# Minibinder mutants against Alistipes RteC

The target is the RteC protein from Alistipes.

Target sequence: MQTDLLIALLDIEIEMCVFMFNNNLPVMQAADEILPVFHWTEQKSDLVELVRGVFEKGSVDRGKAQLKELMRGIGILFRVDLSNHANIFLSIRNRKGERAEYLKQIYDSLTDKMDEMDK

Starting binder: NPDPIARIILIIFIIMKQNATNANEAYNVLVLMRNELYRAIASGEHSDEVLAMFIKGYKEAFDHYKEFYNREKREEEEEEDDDDDDN

Here is the predicted structure of the unmutated complex.
Amino acid sequence: MQTDLLIALLDIEIEMCVFMFNNNLPVMQAADEILPVFHWTEQKSDLVELVRGVFEKGSVDRGKAQLKELMRGIGILFRVDLSNHANIFLSIRNRKGERAEYLKQIYDSLTDKMDEMDK
Amino acid sequence: NPDPIARIILIIFIIMKQNATNANEAYNVLVLMRNELYRAIASGEHSDEVLAMFIKGYKEAFDHYKEFYNREKREEEEEEDDDDDDN
Repeated sequence: MQTDLLIALLDIEIEMCVFMFNNNLPVMQAADEILPVFHWTEQKSDLVELVRGVFEKGSVDRGKAQLKELMRGIGILFRVDLSNHANIFLSIRNRKGERAEYLKQIYDSLTDKMDEMDK
Repeated sequence: NPDPIARIILIIFIIMKQNATNANEAYNVLVLMRNELYRAIASGEHSDEVLAMFIKGYKEAFDHYKEFYNREKREEEEEEDDDDDDN
């Protein structure tokens, strides 16, 4: 990494430390305390269907979660931009046949695994 | 080549930053951006061009967090002053 990039990064870290100190804020986590990194490898619409199903069930924040915030948080976790989730959900609603086909696939995959383990 | 994937990640963080509505959300984006920058540095897999983009994104996330923090701090001080005026 070039010296000018290192200087720029150091300047940010110094400014961050000064800001946190002046405002009595907690020290930021060390870089080596990294949250797990995941990548969504199926279609974006599959992820939207999953998250929307969880939202409609009311399983987040005692049913008080806002859909926009939930979609954003899940997008961070899986590294997928879900800002257009409403348009994607419209496409899901307009499917011919099974509209929640990915959720059915998840159900089948999970129950098949449990049945296999019971043998 | 990891560079195209890194550029997608940066776009996601920019969108997350733009969608933040309070200091706590902006702080969460800042932490994730910082962690991803240091992961990218440690991996050694990315060009200096990509690392410069991560550093710029990190600076922007920090500036954005400061803006929310300072705004909310000011609003809290104003509310406390209003509570003290009743006699």

All structures and outcomes described here are computed predictions, and none comes from an experiment.

## Around the target's Glu15, Met16 and Met28

The first mutant changes the binder's Ile12 to Tyr and Phe62 to Ala. Ile12, in helix 1, has no lasting target contact, while Phe62, in helix 3, lies against the target's Glu15, Met16 and Phe19. The pair is predicted to be helpful and becomes the working design. Tyr12 is also free of lasting contacts, Ala62 touches only target Met16, and binder Tyr27 gains contacts with target Met20 and Gln29. Removing the ring may let helix 3 settle better, though neither mutation is tested alone.

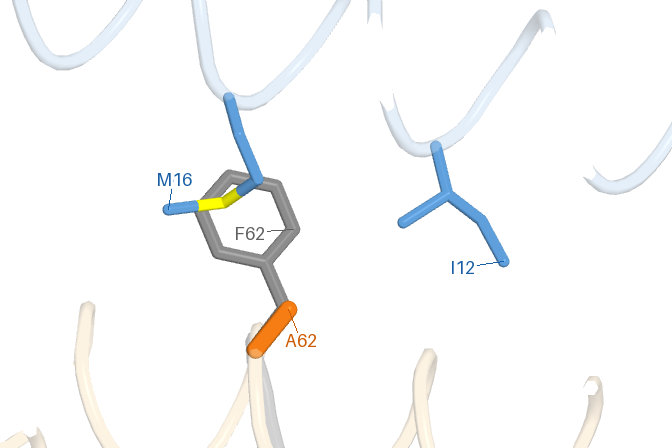
Phe62 to Ala near target Ile12 and Met16, with the old binder overlaid on the new pose, the old side chain gray, the new one orange and target residues blue. Dashes in these pictures mark polar contacts in a single prediction; a bond that most other predictions lack is treated as absent in the text.

Next come Tyr27 to Leu and Lys59 to Arg. In helix 2, Tyr27 rests on target Met20 and hydrogen-bonds to the backbone of target Gln29; Lys59, in helix 3, covers target Ile12 and pairs with target Glu15. This mutant is predicted to be harmful. Arg59 keeps both contacts, but Leu27 only grazes Met20 and has no hydroxyl to offer, making it the likelier cause.

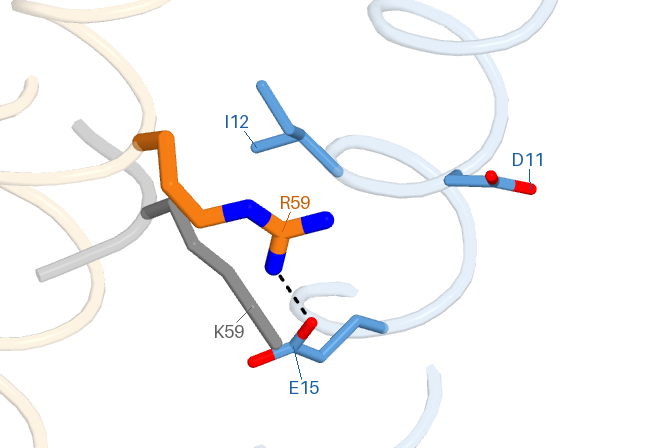
Lys59 to Arg beside target Asp11, Ile12 and Glu15.

Val31 to His and Arg34 to Val both alter helix 2. Val31 touches target Ala31, and Arg34 forms a salt bridge with target Glu13 while leaning on target Met28. The change is predicted to be damaging. His31 reaches the target's Met28 and Ala30, and Val34 retains Met28, but the lost charge pair probably outweighs this packing.

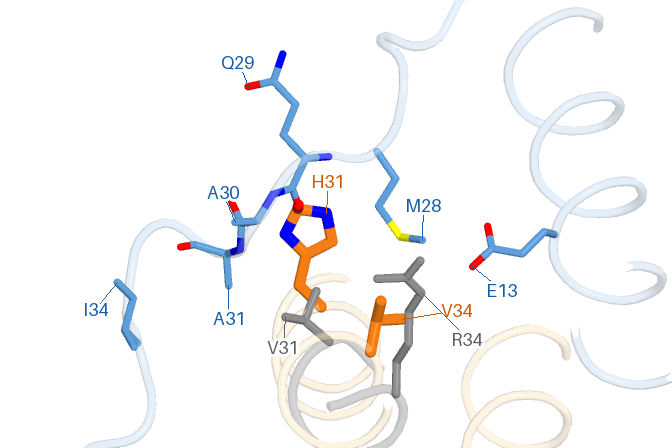
Val31 to His and Arg34 to Val among target Glu13, Met28, Gln29, Ala30, Ala31 and Ile34.

Another mutant takes Arg39 to Lys and Ala62 to Leu. Arg39, in helix 2, has no persistent partner in this pose, and Ala62 touches target Met16. Together they are predicted to be harmful. Lys39 finds no partner either, while Leu62 adds target Glu15. The pose moves and binder Tyr65 loses target Met16 and Met20, suggesting that bulk at 62 displaces useful packing.

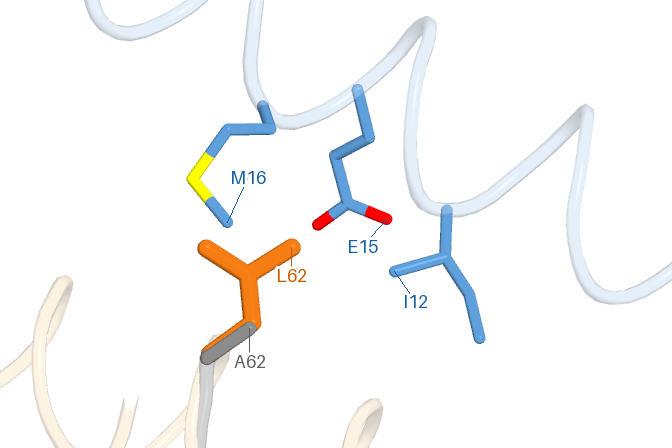
Ala62 to Leu near target Ile12, Glu15 and Met16, with the old binder overlaid on the new pose.

Ile8 to Ala is paired with Lys66 to Met. Ile8, in helix 1, brushes target Ile76; Lys66, in helix 3, pairs with target Glu15 and lies along target Met16 and Phe19. The mutant is predicted to be harmless, with no clear gain, and is not kept. Ala8 remains peripheral and Met66 touches the same target residues, so a long side chain may matter more at 66 than a charge.

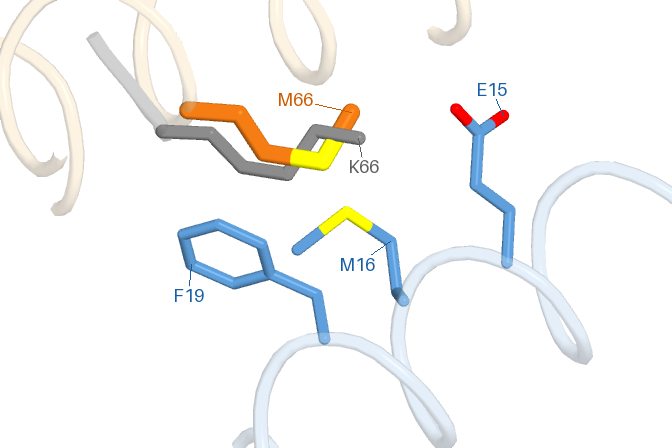
Lys66 to Met against target Glu15, Met16 and Phe19.

Lys59 to Val and Ala62 to Trp replace the residues facing the target's Ile12 and Glu15, and its Met16, respectively. The combination is predicted to be severely damaging. Val59 loses the salt bridge, and Trp62 spreads over the target's Ile12, Glu15, Met16, Phe19 and Met20, hydrogen-bonding to Glu15. Binder Tyr27 and Tyr65 both lose packing, so the large ring may crowd out its neighbours.

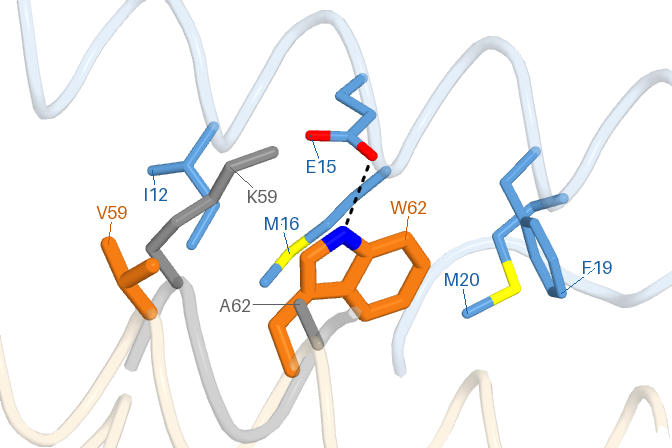
Ala62 to Trp and Lys59 to Val beside target Ile12, Glu15, Met16, Phe19 and Met20.

Tyr27 to Glu and Lys66 to Pro remove the ring at target Met20 and Gln29 and the chain along target Glu15, Met16 and Phe19. This pair is predicted to be very harmful, and the complex cannot be placed reliably. Proline may disrupt helix 3, and glutamate is a poor match for methionine, but their effects cannot be separated.

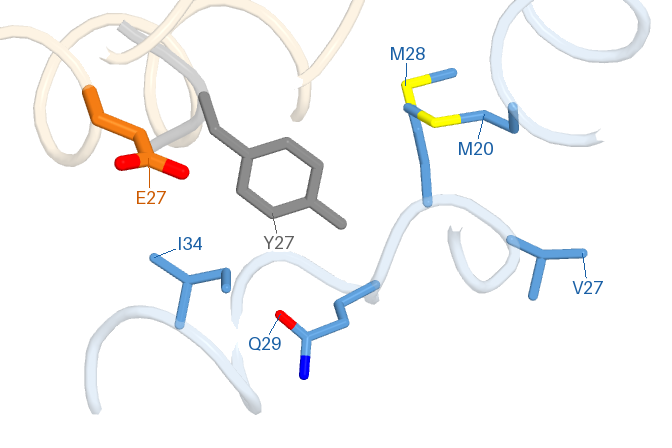
Tyr27 to Glu, overlaid on the earlier design's pose, near target Met20, Val27, Met28, Gln29 and Ile34.

## Helix 2 and its neighbouring contacts

The following mutant changes Leu32 to Phe and Arg34 to Lys. Leu32 skims target Ala31 and Leu35, while Arg34 meets target Glu13 and Met28. It is predicted to be advantageous and becomes the working design. Phe32 reaches target Ile76, and Lys34 keeps the Glu13 salt bridge but leaves Met28. Binder Ile5, Ile8 and Tyr12 gain contacts with target Val80, Asp81 and Arg72, respectively. The pair plausibly widens the interface while preserving the charge pair.

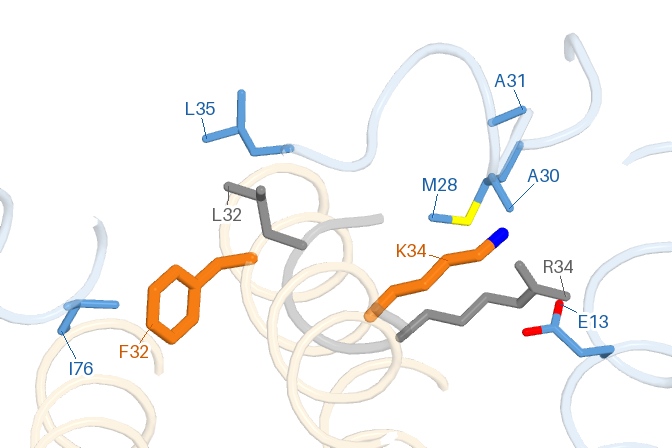
Arg34 to Lys and Leu32 to Phe among target Glu13, Met28, Ala30, Ala31, Leu35 and Ile76.

Leu37 to Pro and Leu51 to Phe affect helices 2 and 3, where the leucines touch target Leu9 and Met1, respectively. The result is predicted to be strongly damaging. Pro37 still meets Leu9, Phe51 turns to target Leu5 and Leu6, and binder Arg39 loses its hold on target Leu35 and Leu77. Proline lacks the amide hydrogen a helix needs, so distortion is a reasonable suspect.

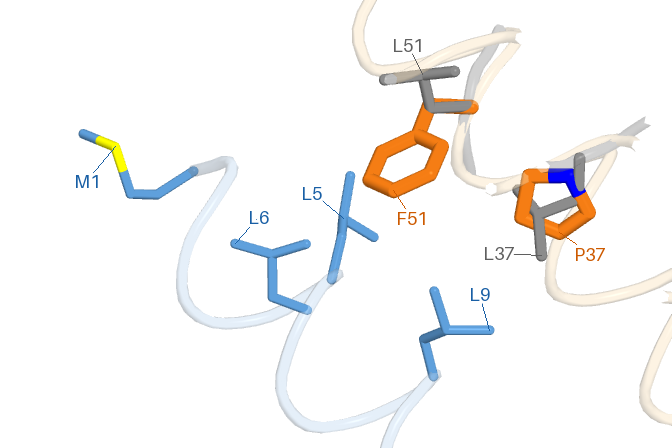
Leu51 to Phe and Leu37 to Pro near target Met1, Leu5, Leu6 and Leu9.

In the loop after helix 2, the mutations are Glu45 to Asp and His46 to Arg. Glu45 hydrogen-bonds to target His39 and forms a salt bridge with target Arg79, to which His46 also hydrogen-bonds. This mutant is predicted to be highly harmful. Neither replacement holds a target contact: aspartate may be too short, and arginine may be repelled by Arg79.

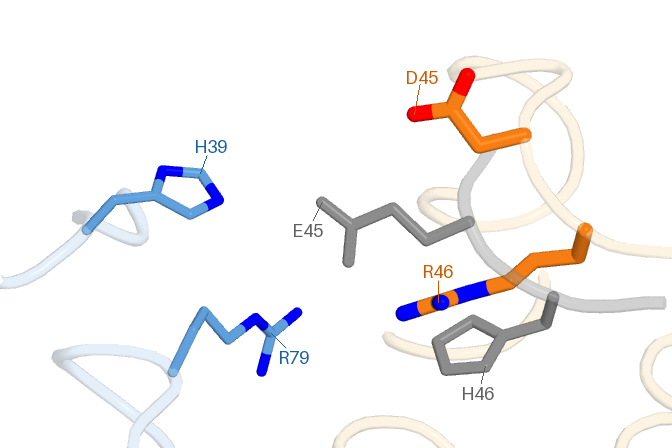
Glu45 to Asp and His46 to Arg near target His39 and Arg79.

Asn35 to Ala accompanies a second use of Lys59 to Arg. Asn35 sits against target Ile34, and Lys59 against target Ile12 and Glu15. The pair is predicted to be very damaging. Both replacements keep those partners, so their own contacts do not explain the result, although binder Tyr38 and Arg39 lose packing on target Ile34 and Leu35.

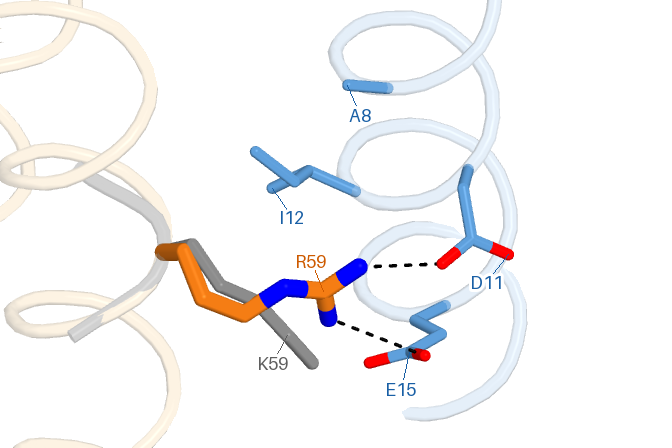
Lys59 to Arg beside target Ala8, Asp11, Ile12 and Glu15.

Glu36 to Leu and Ser43 to Glu follow. Glu36 lightly contacts target Ile76 and Arg79, and Ser43 touches target Val37. These mutations are predicted to be severely harmful. Neither new residue engages the target, the binder shifts, and helix 1 loses contacts with target Ile76, Val80 and Asp81. A larger, charged residue may fit poorly beside Val37.

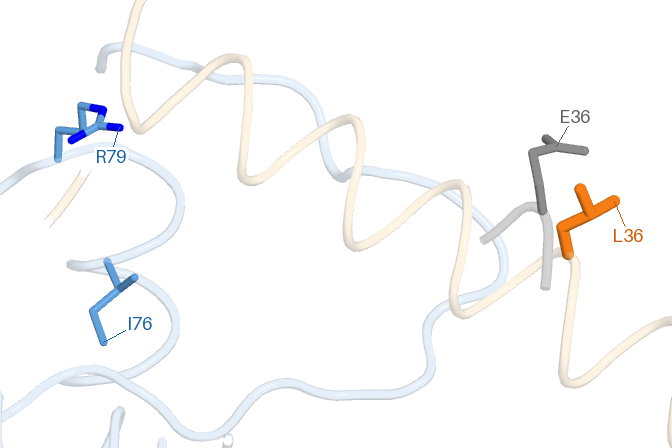
Glu36 to Leu near target Ile76 and Arg79.

Glu36 to Arg changes the same lightly engaged position, alongside Tyr69 to Leu in helix 3, where the ring spans target Phe19, Asn23 and Leu25. The mutant is predicted to be heavily damaging. Arg36 has no stable partner, Leu69 loses Leu25, and the pose shifts as helix 1 gives up contacts. Both replacements of Glu36 remove an acid near target Arg79, which may matter despite the faint contact.

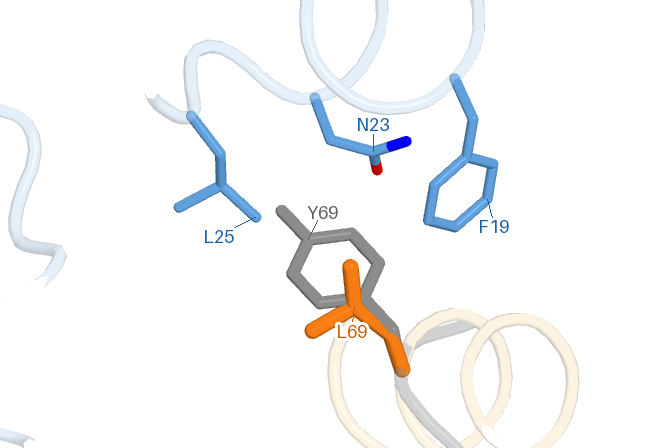
Tyr69 to Leu near target Phe19, Asn23 and Leu25, with the old binder overlaid on the new pose.

Asn35 to Ser and Glu45 to Val replace the residues facing the target's Ile34, and its His39 and Arg79, respectively. This combination is predicted to be very harmful. Ser35 moves to target Leu35, Val45 makes no lasting contact, and binder Arg39 loses backbone hydrogen bonds to target Ile76 and Leu77. As with aspartate, position 45 probably lacks the reach it needs, and valine also lacks the charge.

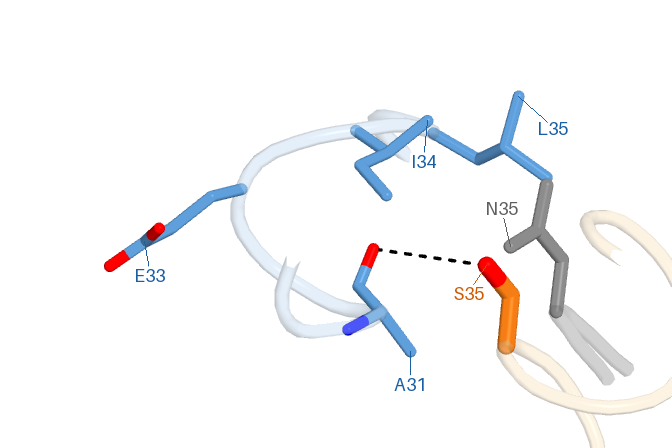
Asn35 to Ser among target Ala31, Glu33, Ile34 and Leu35.

## The binder's faces along helices 3, 1 and 2

Lys59 to His and Ala62 to Ser alter the contacts with target Ile12 and Glu15, and with target Met16. The mutant is predicted to be tolerated, leaving the working design in place. His59 keeps Ile12 without the salt bridge, and Ser62 keeps Met16. That charge pair therefore looks dispensable, provided 62 stays small.

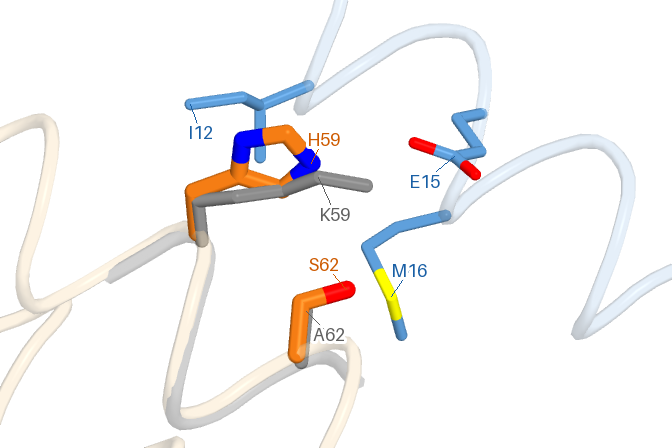
Lys59 to His and Ala62 to Ser beside target Ile12, Glu15 and Met16.

Ile5 to Leu comes with Leu30 to Ala. Ile5, in helix 1, touches target Arg79 and Val80, while Leu30, in helix 2, rests on target Met28. The change is predicted to be strongly damaging. Leu5 loses Val80 and Ala30 scarcely reaches Met28, so thinner packing at separate sites may loosen the interface.

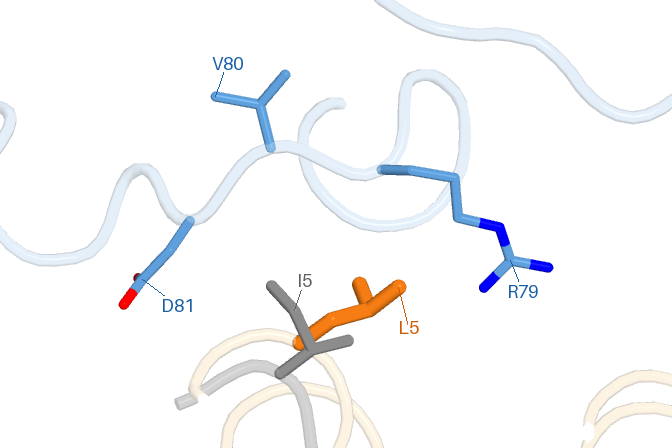
Ile5 to Leu near target Arg79, Val80 and Asp81.

## The whole interface

The best design carries Ile12 to Tyr, Leu32 to Phe, Arg34 to Lys and Phe62 to Ala. Together these are predicted to be highly advantageous over the start, and the interface is modelled with confidence.

Final binder: NPDPIARIILIYFIIMKQNATNANEAYNVLVFMKNELYRAIASGEHSDEVLAMFIKGYKEAADHYKEFYNREKREEEEEEDDDDDDN

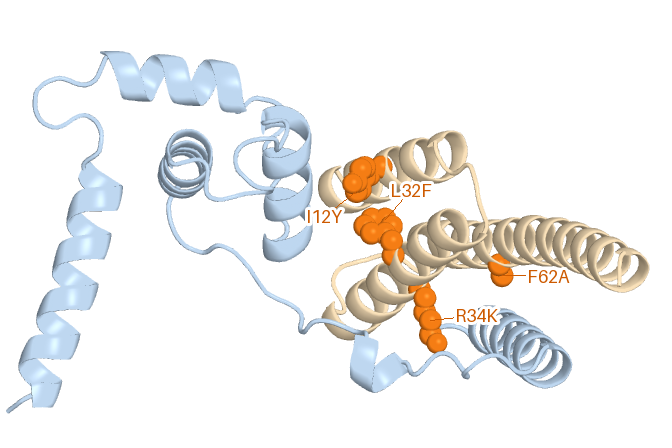
The final complex, with the target pale blue, the binder pale orange and side chains that differ from the start as orange spheres.

The predictions favor broad nonpolar coverage with a few well-placed charges, though the paired mutations leave individual roles uncertain. Binder Tyr27, Leu30, Tyr65 and Tyr69 cover the target patch of Met16, Phe19, Met20, Leu25 and Met28, with a small Ala or Ser at binder position 62 and a long side chain at 66. Binder Ile5, Ile8, Ile9, Tyr12 and Phe32 cover the target's surface around Ile76 and Val80.

Target Glu13 is best met by a positive residue at binder position 34, alongside hydrogen bonds from binder Tyr38 and Tyr58. The target's His39 and Arg79 suit binder Glu45 and His46, while binder Arg39 bonds to the nearby target backbone. Salt bridges to target Glu15 appear individually optional. The predictions argue against helical prolines, bulk at binder position 62, smaller residues at 27, 30, 35 or 45, and removing the acid at 36.